Side-chain swaps in a minibinder modelled against a MazF family protein

The binder covered a lysine-rich surface of the MazF family transcriptional regulator from Sulfurovum sp. FS08-3, where strands carrying hydrophobic side chains were bordered by polar loops. All structures and binding effects described here were predicted by computation, and none should be taken as an experimental result.

Target sequence: MVGDIYLAKIYFTSGENYKLRPILIIKQNSFGDVIYIPFTTNTQNQNAFTFTNNFLKEGEFKKQSYLIVDKTCTLQKNLLTKKIATIKNEILKDVLNRYCGFLHNEKVE

Starting binder sequence: SNWFDEIRDIIEYIKSYSPDAYYKLLSMLNRLQRKEESGSGSESEIEREKRYLMSQVDNALDKMPDY

The two are predicted to dock like this:
């Protein structure tokens, strides 16, 4: 589960429509939720982590993707549709270090 | 990118597993996109067709093996 990449159902505020979006699972909790970082294909964001298929130990992205490392969300596990990849352990550590660095930078500086 | 482009990217995961499902879904997606862009059909009709398309995408994804 942690380090896995899923296609997930992300609902609009209205609650009727959703989009499918790839997400990286970074934590599970005891309430059946996951904490995730989303991917994007076309956004240049100051904290975007350029992602290549060499970062995966299993699976592949079909299109160039970027991990939005300054954004985390929670999601119920039943909204995870399909596992499409698994990230390499050393890359997961890099992602988590970048996210934690993002958090600490606001507090320290 | 718009909703149609995002779904087009998602169904690419289906192509290697089931080309038949892929081409069916792609055809449905393209036809629905043209319908919305041309203004034919009500907003409620388009919304229902989007939900139907998404249910078909979900079904195809469920049939794929996990990596």
């Amino acid at each position: 589960m942690v380090g896995d990449i899923y296609l997930a159902k992300i609902y609009f505020t209205s609650g009727e429509n959703y989009k499918l979006r790839p997400i990286l699972i970074i934590k599970q909790n005891s309430f059946g939720d996951v904490i995730y970082i989303p991917f994007t294909t076309n956004t240049q964001n100051q904290n975007a982590f350029t992602f290549t298929n060499n970062f995966l130990k299993e699976g592949e992205f079909k299109k160039q993707s970027y991990l939005i490392v300054d954004k985390t969300c929670t999601l119920q596990k039943n909204l995870l549709t399909k596992k499409i990849a698994t990230i390499k352990n050393e890359i997961l550590k890099d992602v988590l270090n970048r996210y934690c660095g993002f958090l600490h930078n606001e507090k320290v500086e | 990118s718009n909703w149609f482009d995002e779904i087009r990217d998602i169904i690419e995961y289906i192509k290697s597993y089931s080309p038949d499902a892929y081409y069916k879904l792609l055809s449905m997606l393209n036809r629905l996109q043209r319908k919305e862009e041309s203004g034919s059909g009500s907003e409620s009709e388009i919304e229902r067709e989007k939900r139907y398309l998404m249910s078909q995408v979900d079904n195809a994804l469920d049939k794929m093996p996990d990596y």

The 67-residue binder met the target through its first helix, third helix and C-terminal loop. Binder Ile10, Tyr13, Met54 and Leu61 lay against a patch that included target Leu7, Tyr18, Leu20 and Ile84, while binder Glu6, Asp9, Asp58 and Asp66 paired with target lysines. Each mutant was made from the best design so far and compared with it.

Swapping Met64 to Gln, in the binder's C-terminal loop, weakened predicted binding. Met64 had made a backbone hydrogen bond to target Lys82, and the mutant could not be placed reliably on the target. Glutamine offers the same backbone groups, so that bond alone did not explain the result.

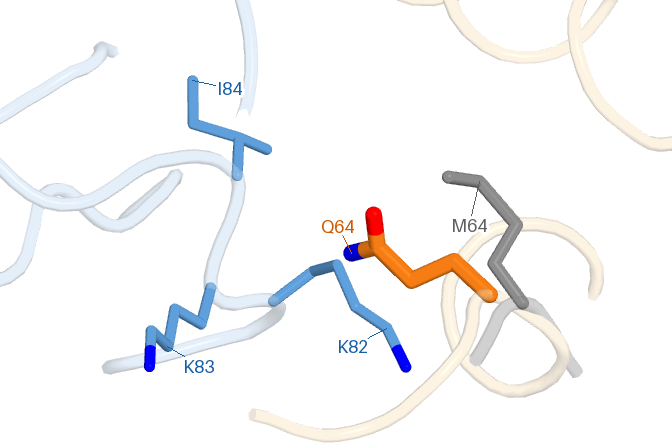
Met64 to Gln, overlaid on the earlier pose near target Lys82, Lys83 and Ile84, with the old side chain in gray, the new one in orange and target residues in blue. Each close-up shows one of several predicted models, with close polar atoms joined by dashes; only those that persist from model to model count as bonds in the text.

Asp9 to Ser, in the first helix, ranked lower. The aspartate had rested against target Lys63 and formed a salt bridge with it, whereas the mutant's binding position was uncertain. Serine is short and neutral, so loss of the charge pair was a likely cause.

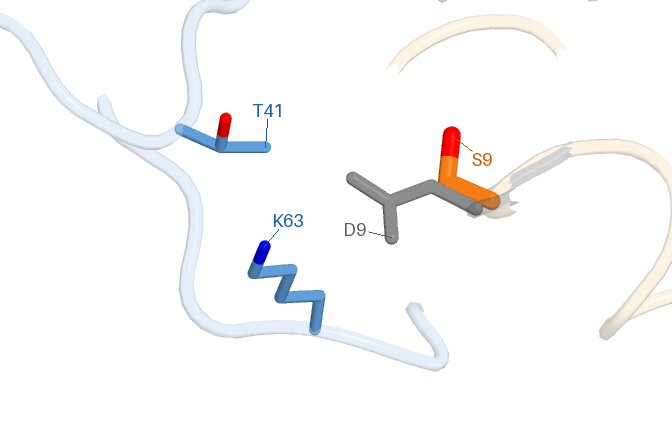
Asp9 to Ser, overlaid on the earlier pose near target Thr41 and Lys63.

With Tyr67 to Pro at the binder's C terminus, predicted affinity increased greatly, and this mutant became the best design so far. Tyrosine had lain against target Gly59 and Ile84 and made a backbone hydrogen bond to Lys83. Proline kept the packing without that bond. The contacts did not account for so large a gain, although proline's compact ring restricts the backbone and may have steadied the tail.

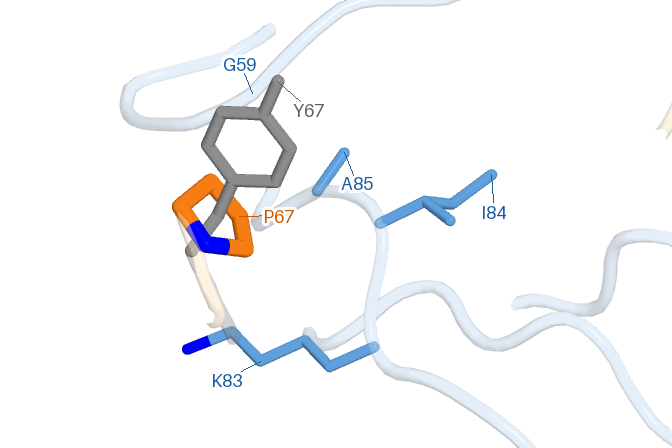
Tyr67 to Pro beside target Gly59, Lys83, Ile84 and Ala85.

Glu47 to Met, in the third helix, left predicted binding about the same and was not kept. A hydrogen bond to target Asn17 gave way to glancing contact with Glu16 and Asn17, suggesting that the bond contributed little.

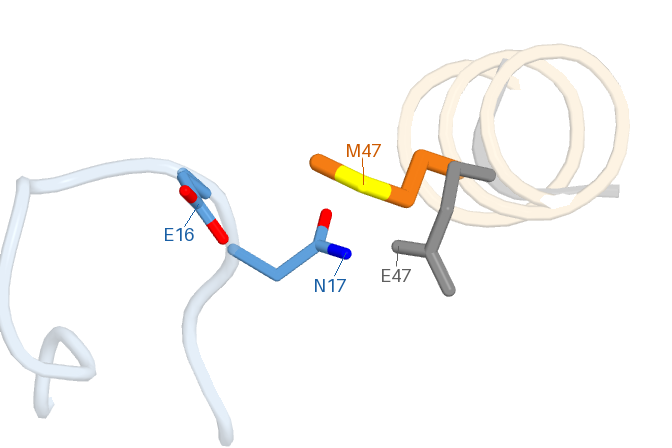
Glu47 to Met near target Glu16 and Asn17.

One helical turn along, Arg51 to Tyr gave a mutant expected to be a weaker binder. Arginine had only brushed target Glu16 and Asn17, and tyrosine made no lasting contact. A flexible, positive side chain may have suited the neighborhood of acidic Glu16 better than a neutral ring, though such light contact was thin evidence.

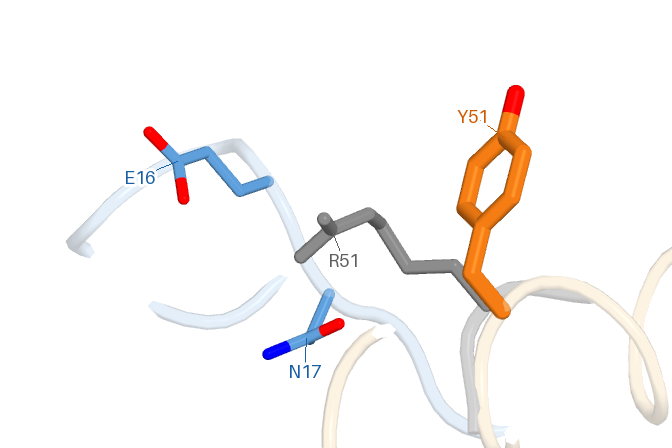
Arg51 to Tyr near target Glu16 and Asn17.

Predicted binding was much weaker after Pro65 to Trp in the C-terminal loop. Proline had just grazed target Lys82, yet the mutant had no dependable placement. The proline may have mattered by shaping the loop, or the large indole ring may have been hard to accommodate.

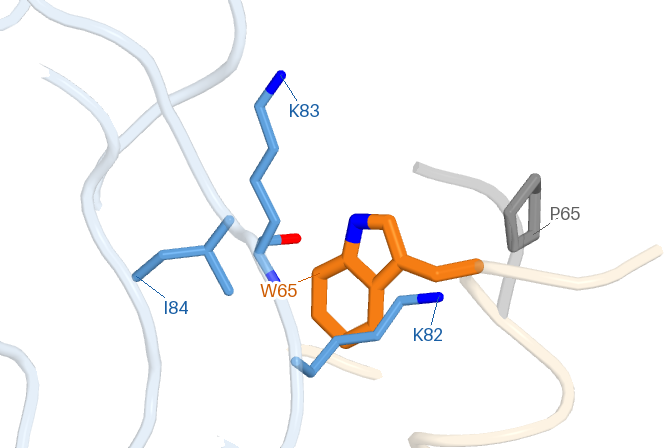
Pro65 to Trp, overlaid on the earlier pose near target Lys82, Lys83 and Ile84.

Next door, Asp66 to Trp ranked far lower. Aspartate had formed a salt bridge with target Lys82, and no trustworthy bound arrangement emerged with tryptophan. The swap removed a charge and added considerable bulk at once, and this mutant alone could not separate those effects.

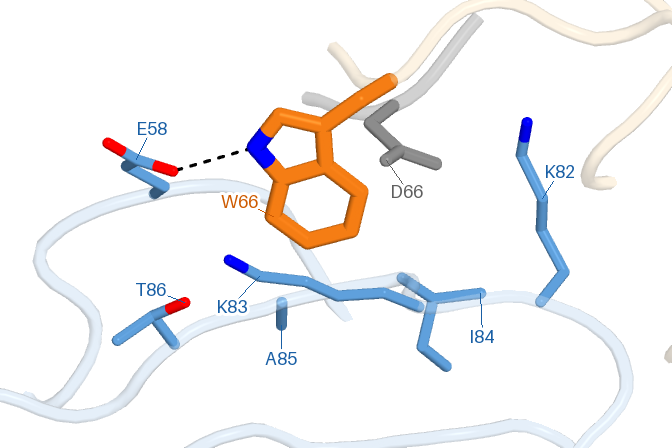
Asp66 to Trp near target Glu58 and the stretch from Lys82 to Thr86.

Tyr13 to Asp, in the first helix, sharply decreased predicted affinity. Tyrosine had packed against target Phe61, Lys62 and Ile84 and hydrogen-bonded to the backbone of Lys62. The mutant sat differently on the target, with Asp13 forming salt bridges to Lys19 and Arg21. A small charged group probably could not replace the ring on its largely nonpolar seat, and the new charge pairs did not compensate.

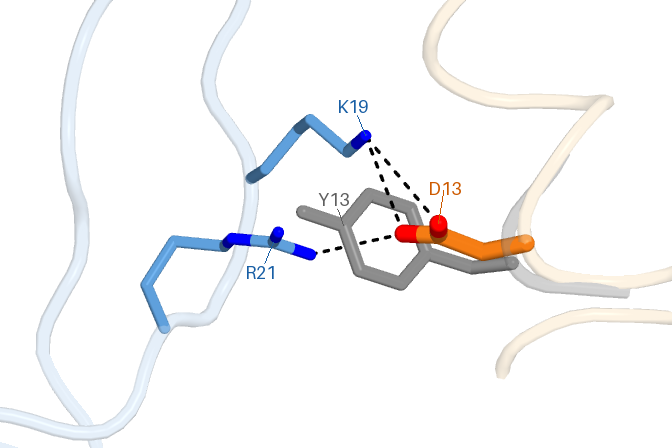
Tyr13 to Asp near target Lys19 and Arg21, with the earlier binder overlaid on the new pose.

The mutant carrying Glu47 to Arg ranked about level with the best design so far and was set aside. It traded the hydrogen bond to target Asn17 for a salt bridge with Glu16. Acidic, nonpolar and basic residues had now fared alike here, implying a tolerant position at the edge of the interface.

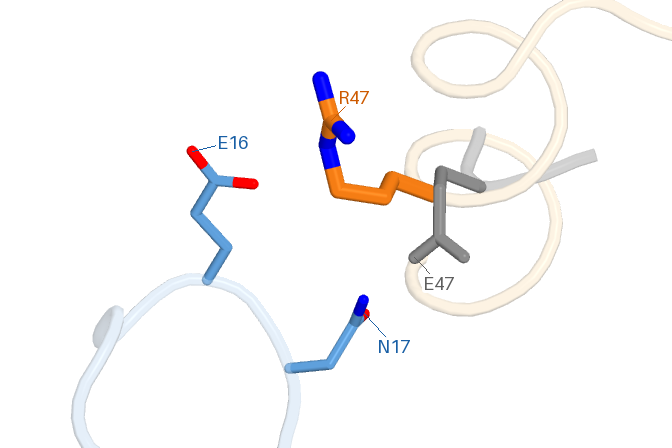
Glu47 to Arg near target Glu16 and Asn17.

Glu6 to Asp and Ile7 to Asn, made together in the first helix, strengthened predicted binding, and both were carried forward. Asp6 preserved the packing and salt bridge with target Lys19. Ile7 had made no consistent contact, whereas Asn7 lay against Lys19 and hydrogen-bonded to the backbone of target Leu20. Elsewhere, binder Trp3 gained packing on target Phe12 and binder Arg51 gained a salt bridge with target Glu16, while binder Met64 lost packing on target Lys82. An amide is a good partner for exposed strand backbone, but neither swap could be credited separately.

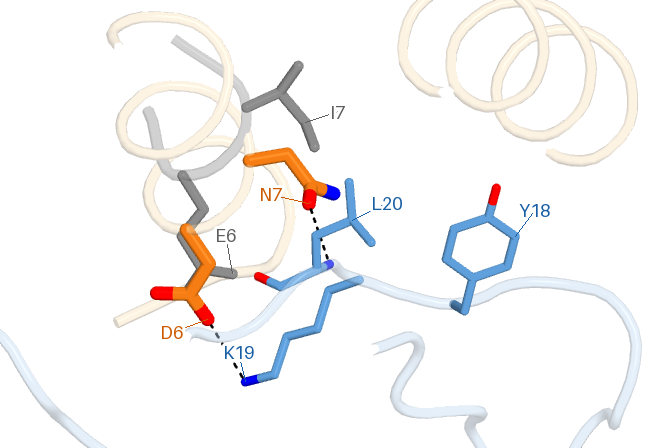
Glu6 to Asp and Ile7 to Asn beside target Tyr18, Lys19 and Leu20.

Combining Lys50 to Thr with Asp58 to Leu in the third helix produced what was expected to be a much weaker binder. Lys50 had scarcely reached target Asn17, but Asp58 had formed a salt bridge with Lys9 and a hydrogen bond to Tyr18. The mutant's position on the target was unresolved. Leucine's side chain can make neither interaction, which made it the likelier cause, although it was not tested alone.

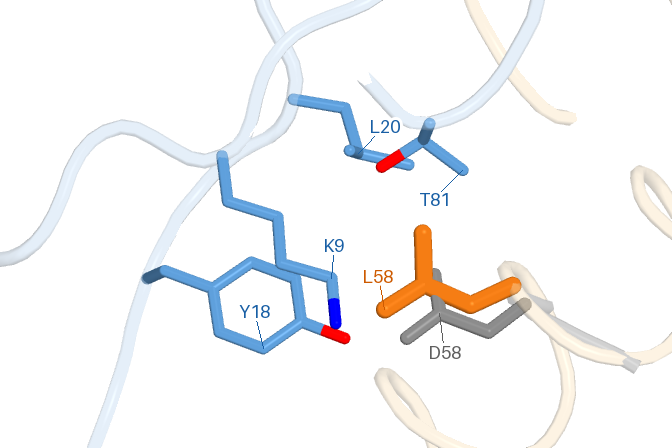
Asp58 to Leu, overlaid on the earlier pose near target Lys9, Tyr18, Leu20 and Thr81.

Predicted affinity increased with Asn7 to Gln, making this mutant the best design so far. Glutamine retained the packing on target Lys19 and the hydrogen bond to the Leu20 backbone, while binder Asp6 stopped packing on Lys19. No added contact explained the gain. Glutamine's longer reach may have eased the bond's geometry, and it is also generally better suited to helices than asparagine.

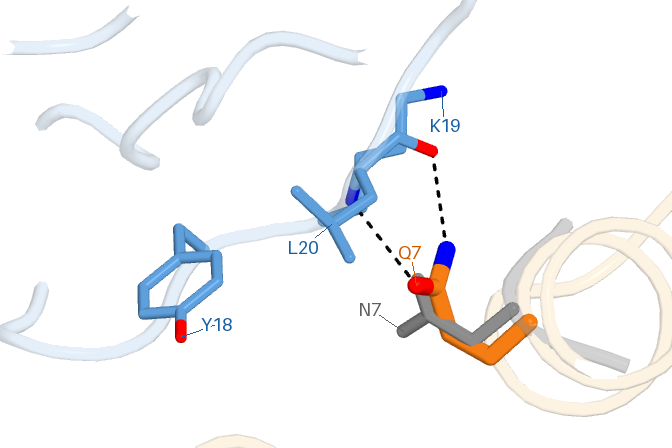
Asn7 to Gln beside target Tyr18, Lys19 and Leu20.

Asp66 to Gly made little difference to predicted binding, and the aspartate was retained. The salt bridge with target Lys82 disappeared, leaving only faint contact with Lys82 and Lys83. That bridge therefore seemed dispensable, and the earlier penalty for tryptophan more probably reflected its bulk.

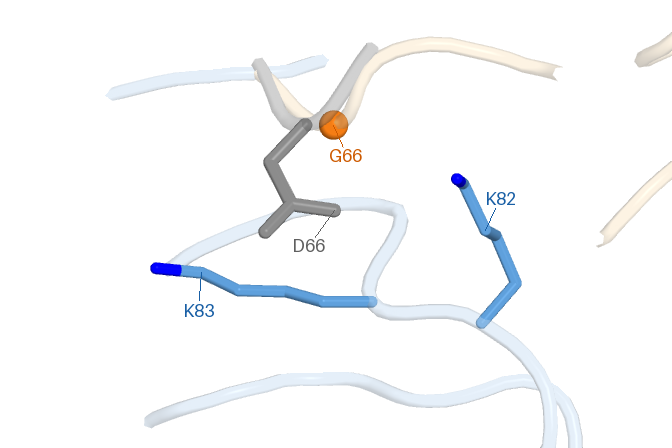
Asp66 to Gly near target Lys82 and Lys83.

In the second helix, Lys24 to Arg left the ranking essentially unchanged and was not adopted. Neither side chain engaged the target steadily, although binder Arg51 picked up packing on target Glu16. The result fitted a charge-preserving swap away from the interface.

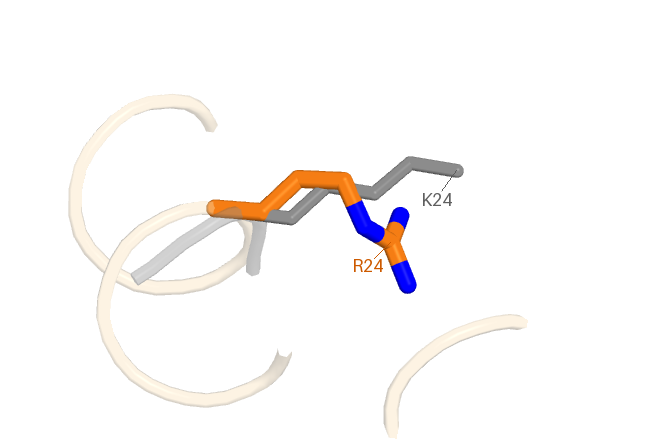
Lys24 to Arg, with no target residue close enough to be drawn.

Tyr13 to Glu made predicted binding far weaker. The tyrosine had rested on target Phe61, Lys62 and Ile84, and with glutamate the binder could not be convincingly positioned. Being longer than aspartate did not rescue an acidic residue here, supporting the inference that this site needed a broad, mostly nonpolar side chain.

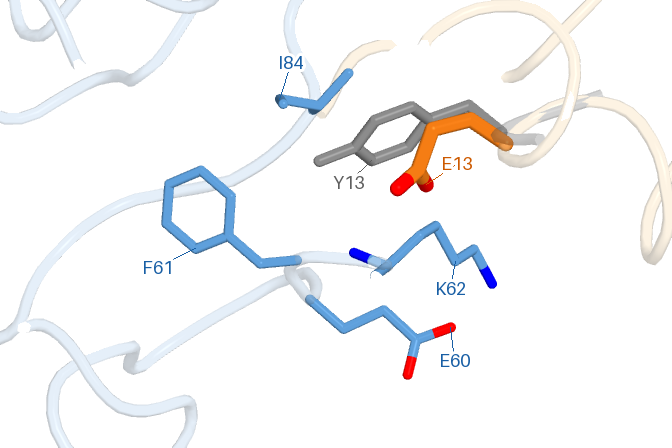
Tyr13 to Glu, overlaid on the earlier pose near target Glu60, Phe61, Lys62 and Ile84.

A mutant with Glu12 to Asp in the first helix and Met54 to Asn in the third ranked lower. Asp12 lay against target Lys62 as the glutamate had. Met54 had packed on target Tyr18 and Leu20, while Asn54 kept Tyr18, lost Leu20, and hydrogen-bonded to Asn17 and the Tyr18 backbone. Lost hydrophobic contact was a plausible cause, but the paired swaps left this open.

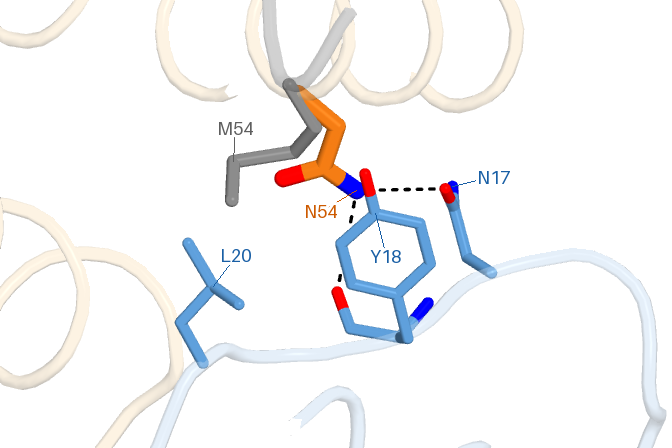
Met54 to Asn beside target Asn17, Tyr18 and Leu20.

When Glu47 to Arg was paired with Met54 to Asn, predicted affinity decreased. Arg47 kept a backbone hydrogen bond to target Asn17 and added a salt bridge with Glu16. Asn54 packed and hydrogen-bonded with target Tyr18 but again lost Leu20. Since Arg47 alone had been neutral in an earlier design, Asn54 was the probable liability in both pairs, its hydrogen bonds apparently a poor exchange for methionine's packing.

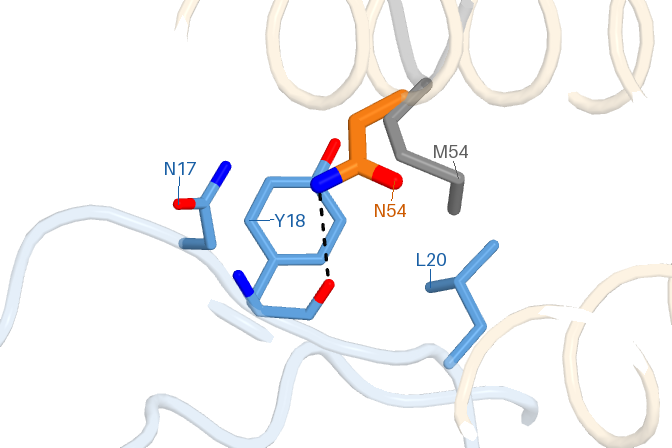
Met54 to Asn, in the mutant also carrying Glu47 to Arg, beside target Asn17, Tyr18 and Leu20.

Leu61 to Glu in the third helix, together with Pro67 to Tyr, ranked much lower. Leu61 had packed on target Leu7 and Lys82 and made a backbone hydrogen bond to Lys82, while Pro67 had lain against Gly59, Lys83 and Ile84. The mutant yielded no reliable complex. Either a charge beside Leu7 or loss of the terminal proline could have been responsible.

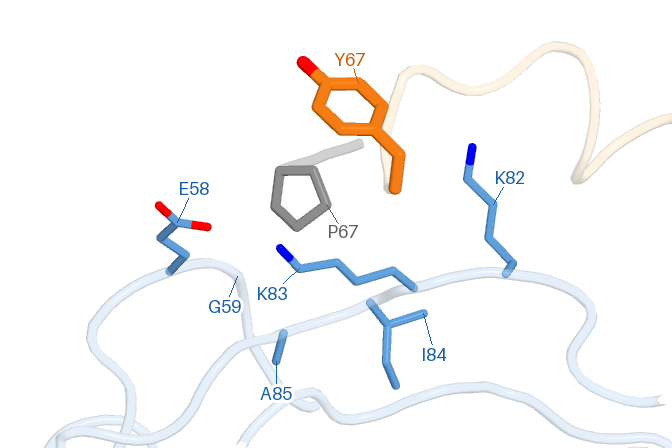
Pro67 to Tyr, overlaid on the earlier pose near target Glu58, Gly59 and Lys82 through Ala85.

With Pro67 to Tyr alone, the mutant was expected to be a far weaker binder. Tyrosine still met target Gly59 and Ile84 but lost proline's packing on Lys83, and binder Asp58 lost its hydrogen bond to target Tyr18. This reinforced the preference for proline. It also meant that the tyrosine could have sufficed for the preceding drop, leaving the effect of Glu61 unknown.

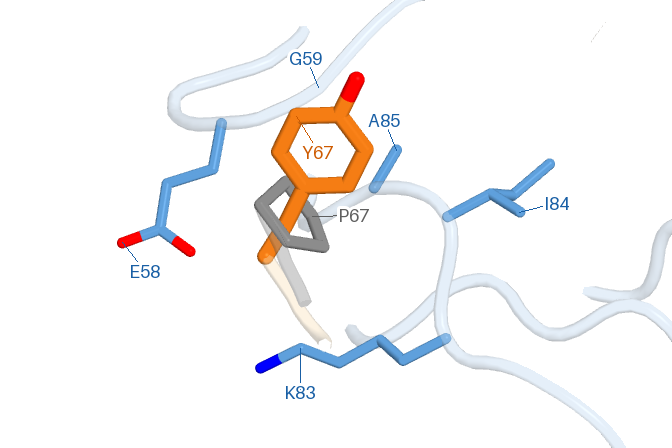
Pro67 to Tyr beside target Glu58, Gly59, Lys83, Ile84 and Ala85.

The best design overall carried Glu6 to Asp, Ile7 to Gln and Tyr67 to Pro. It ranked far higher than the starting binder, and its interface was predicted with confidence.

Final binder sequence: SNWFDDQRDIIEYIKSYSPDAYYKLLSMLNRLQRKEESGSGSESEIEREKRYLMSQVDNALDKMPDP

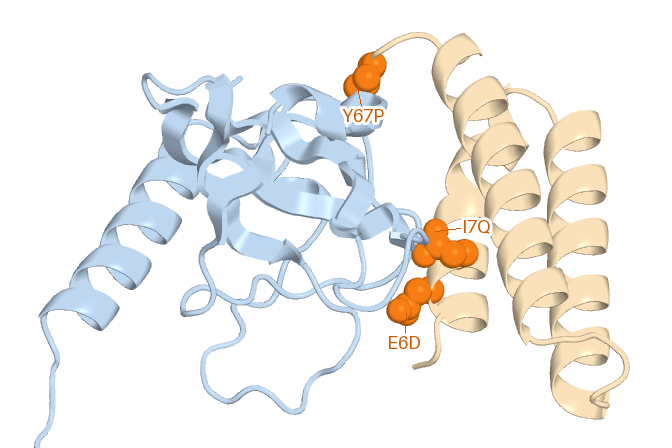
The final complex, with the target in pale blue, the binder in pale orange and side chains that differ from the start as orange spheres.

The predictions favored a binder with hydrophobic packing across the target's strands and polar partners around it. The clearest preferences were for proline at binder position 67, against target Gly59, Lys83 and Ile84, and tyrosine at 13, against target Phe61, Lys62 and Ile84. Position 7 did best with glutamine bonding to the target's Leu20 backbone. Methionine appeared preferable at 54, over target Tyr18 and Leu20. Binder Trp3, Ile10 and Leu61 completed the modelled packing, though their individual value was not established.

Acidic side chains were favored at binder position 9, facing target Lys63, and probably at 58, facing Lys9, while an acid at 6 stayed paired with Lys19. Arg51, Met64 and Pro65 each outranked the one alternative tried. Binder positions 24 and 47 tolerated their swaps, as position 66 did glycine. The predictions argued against acids at 13, tryptophan at 65 or 66, tyrosine at 67, and giving up hydrophobic packing merely to add hydrogen bonds or salt bridges.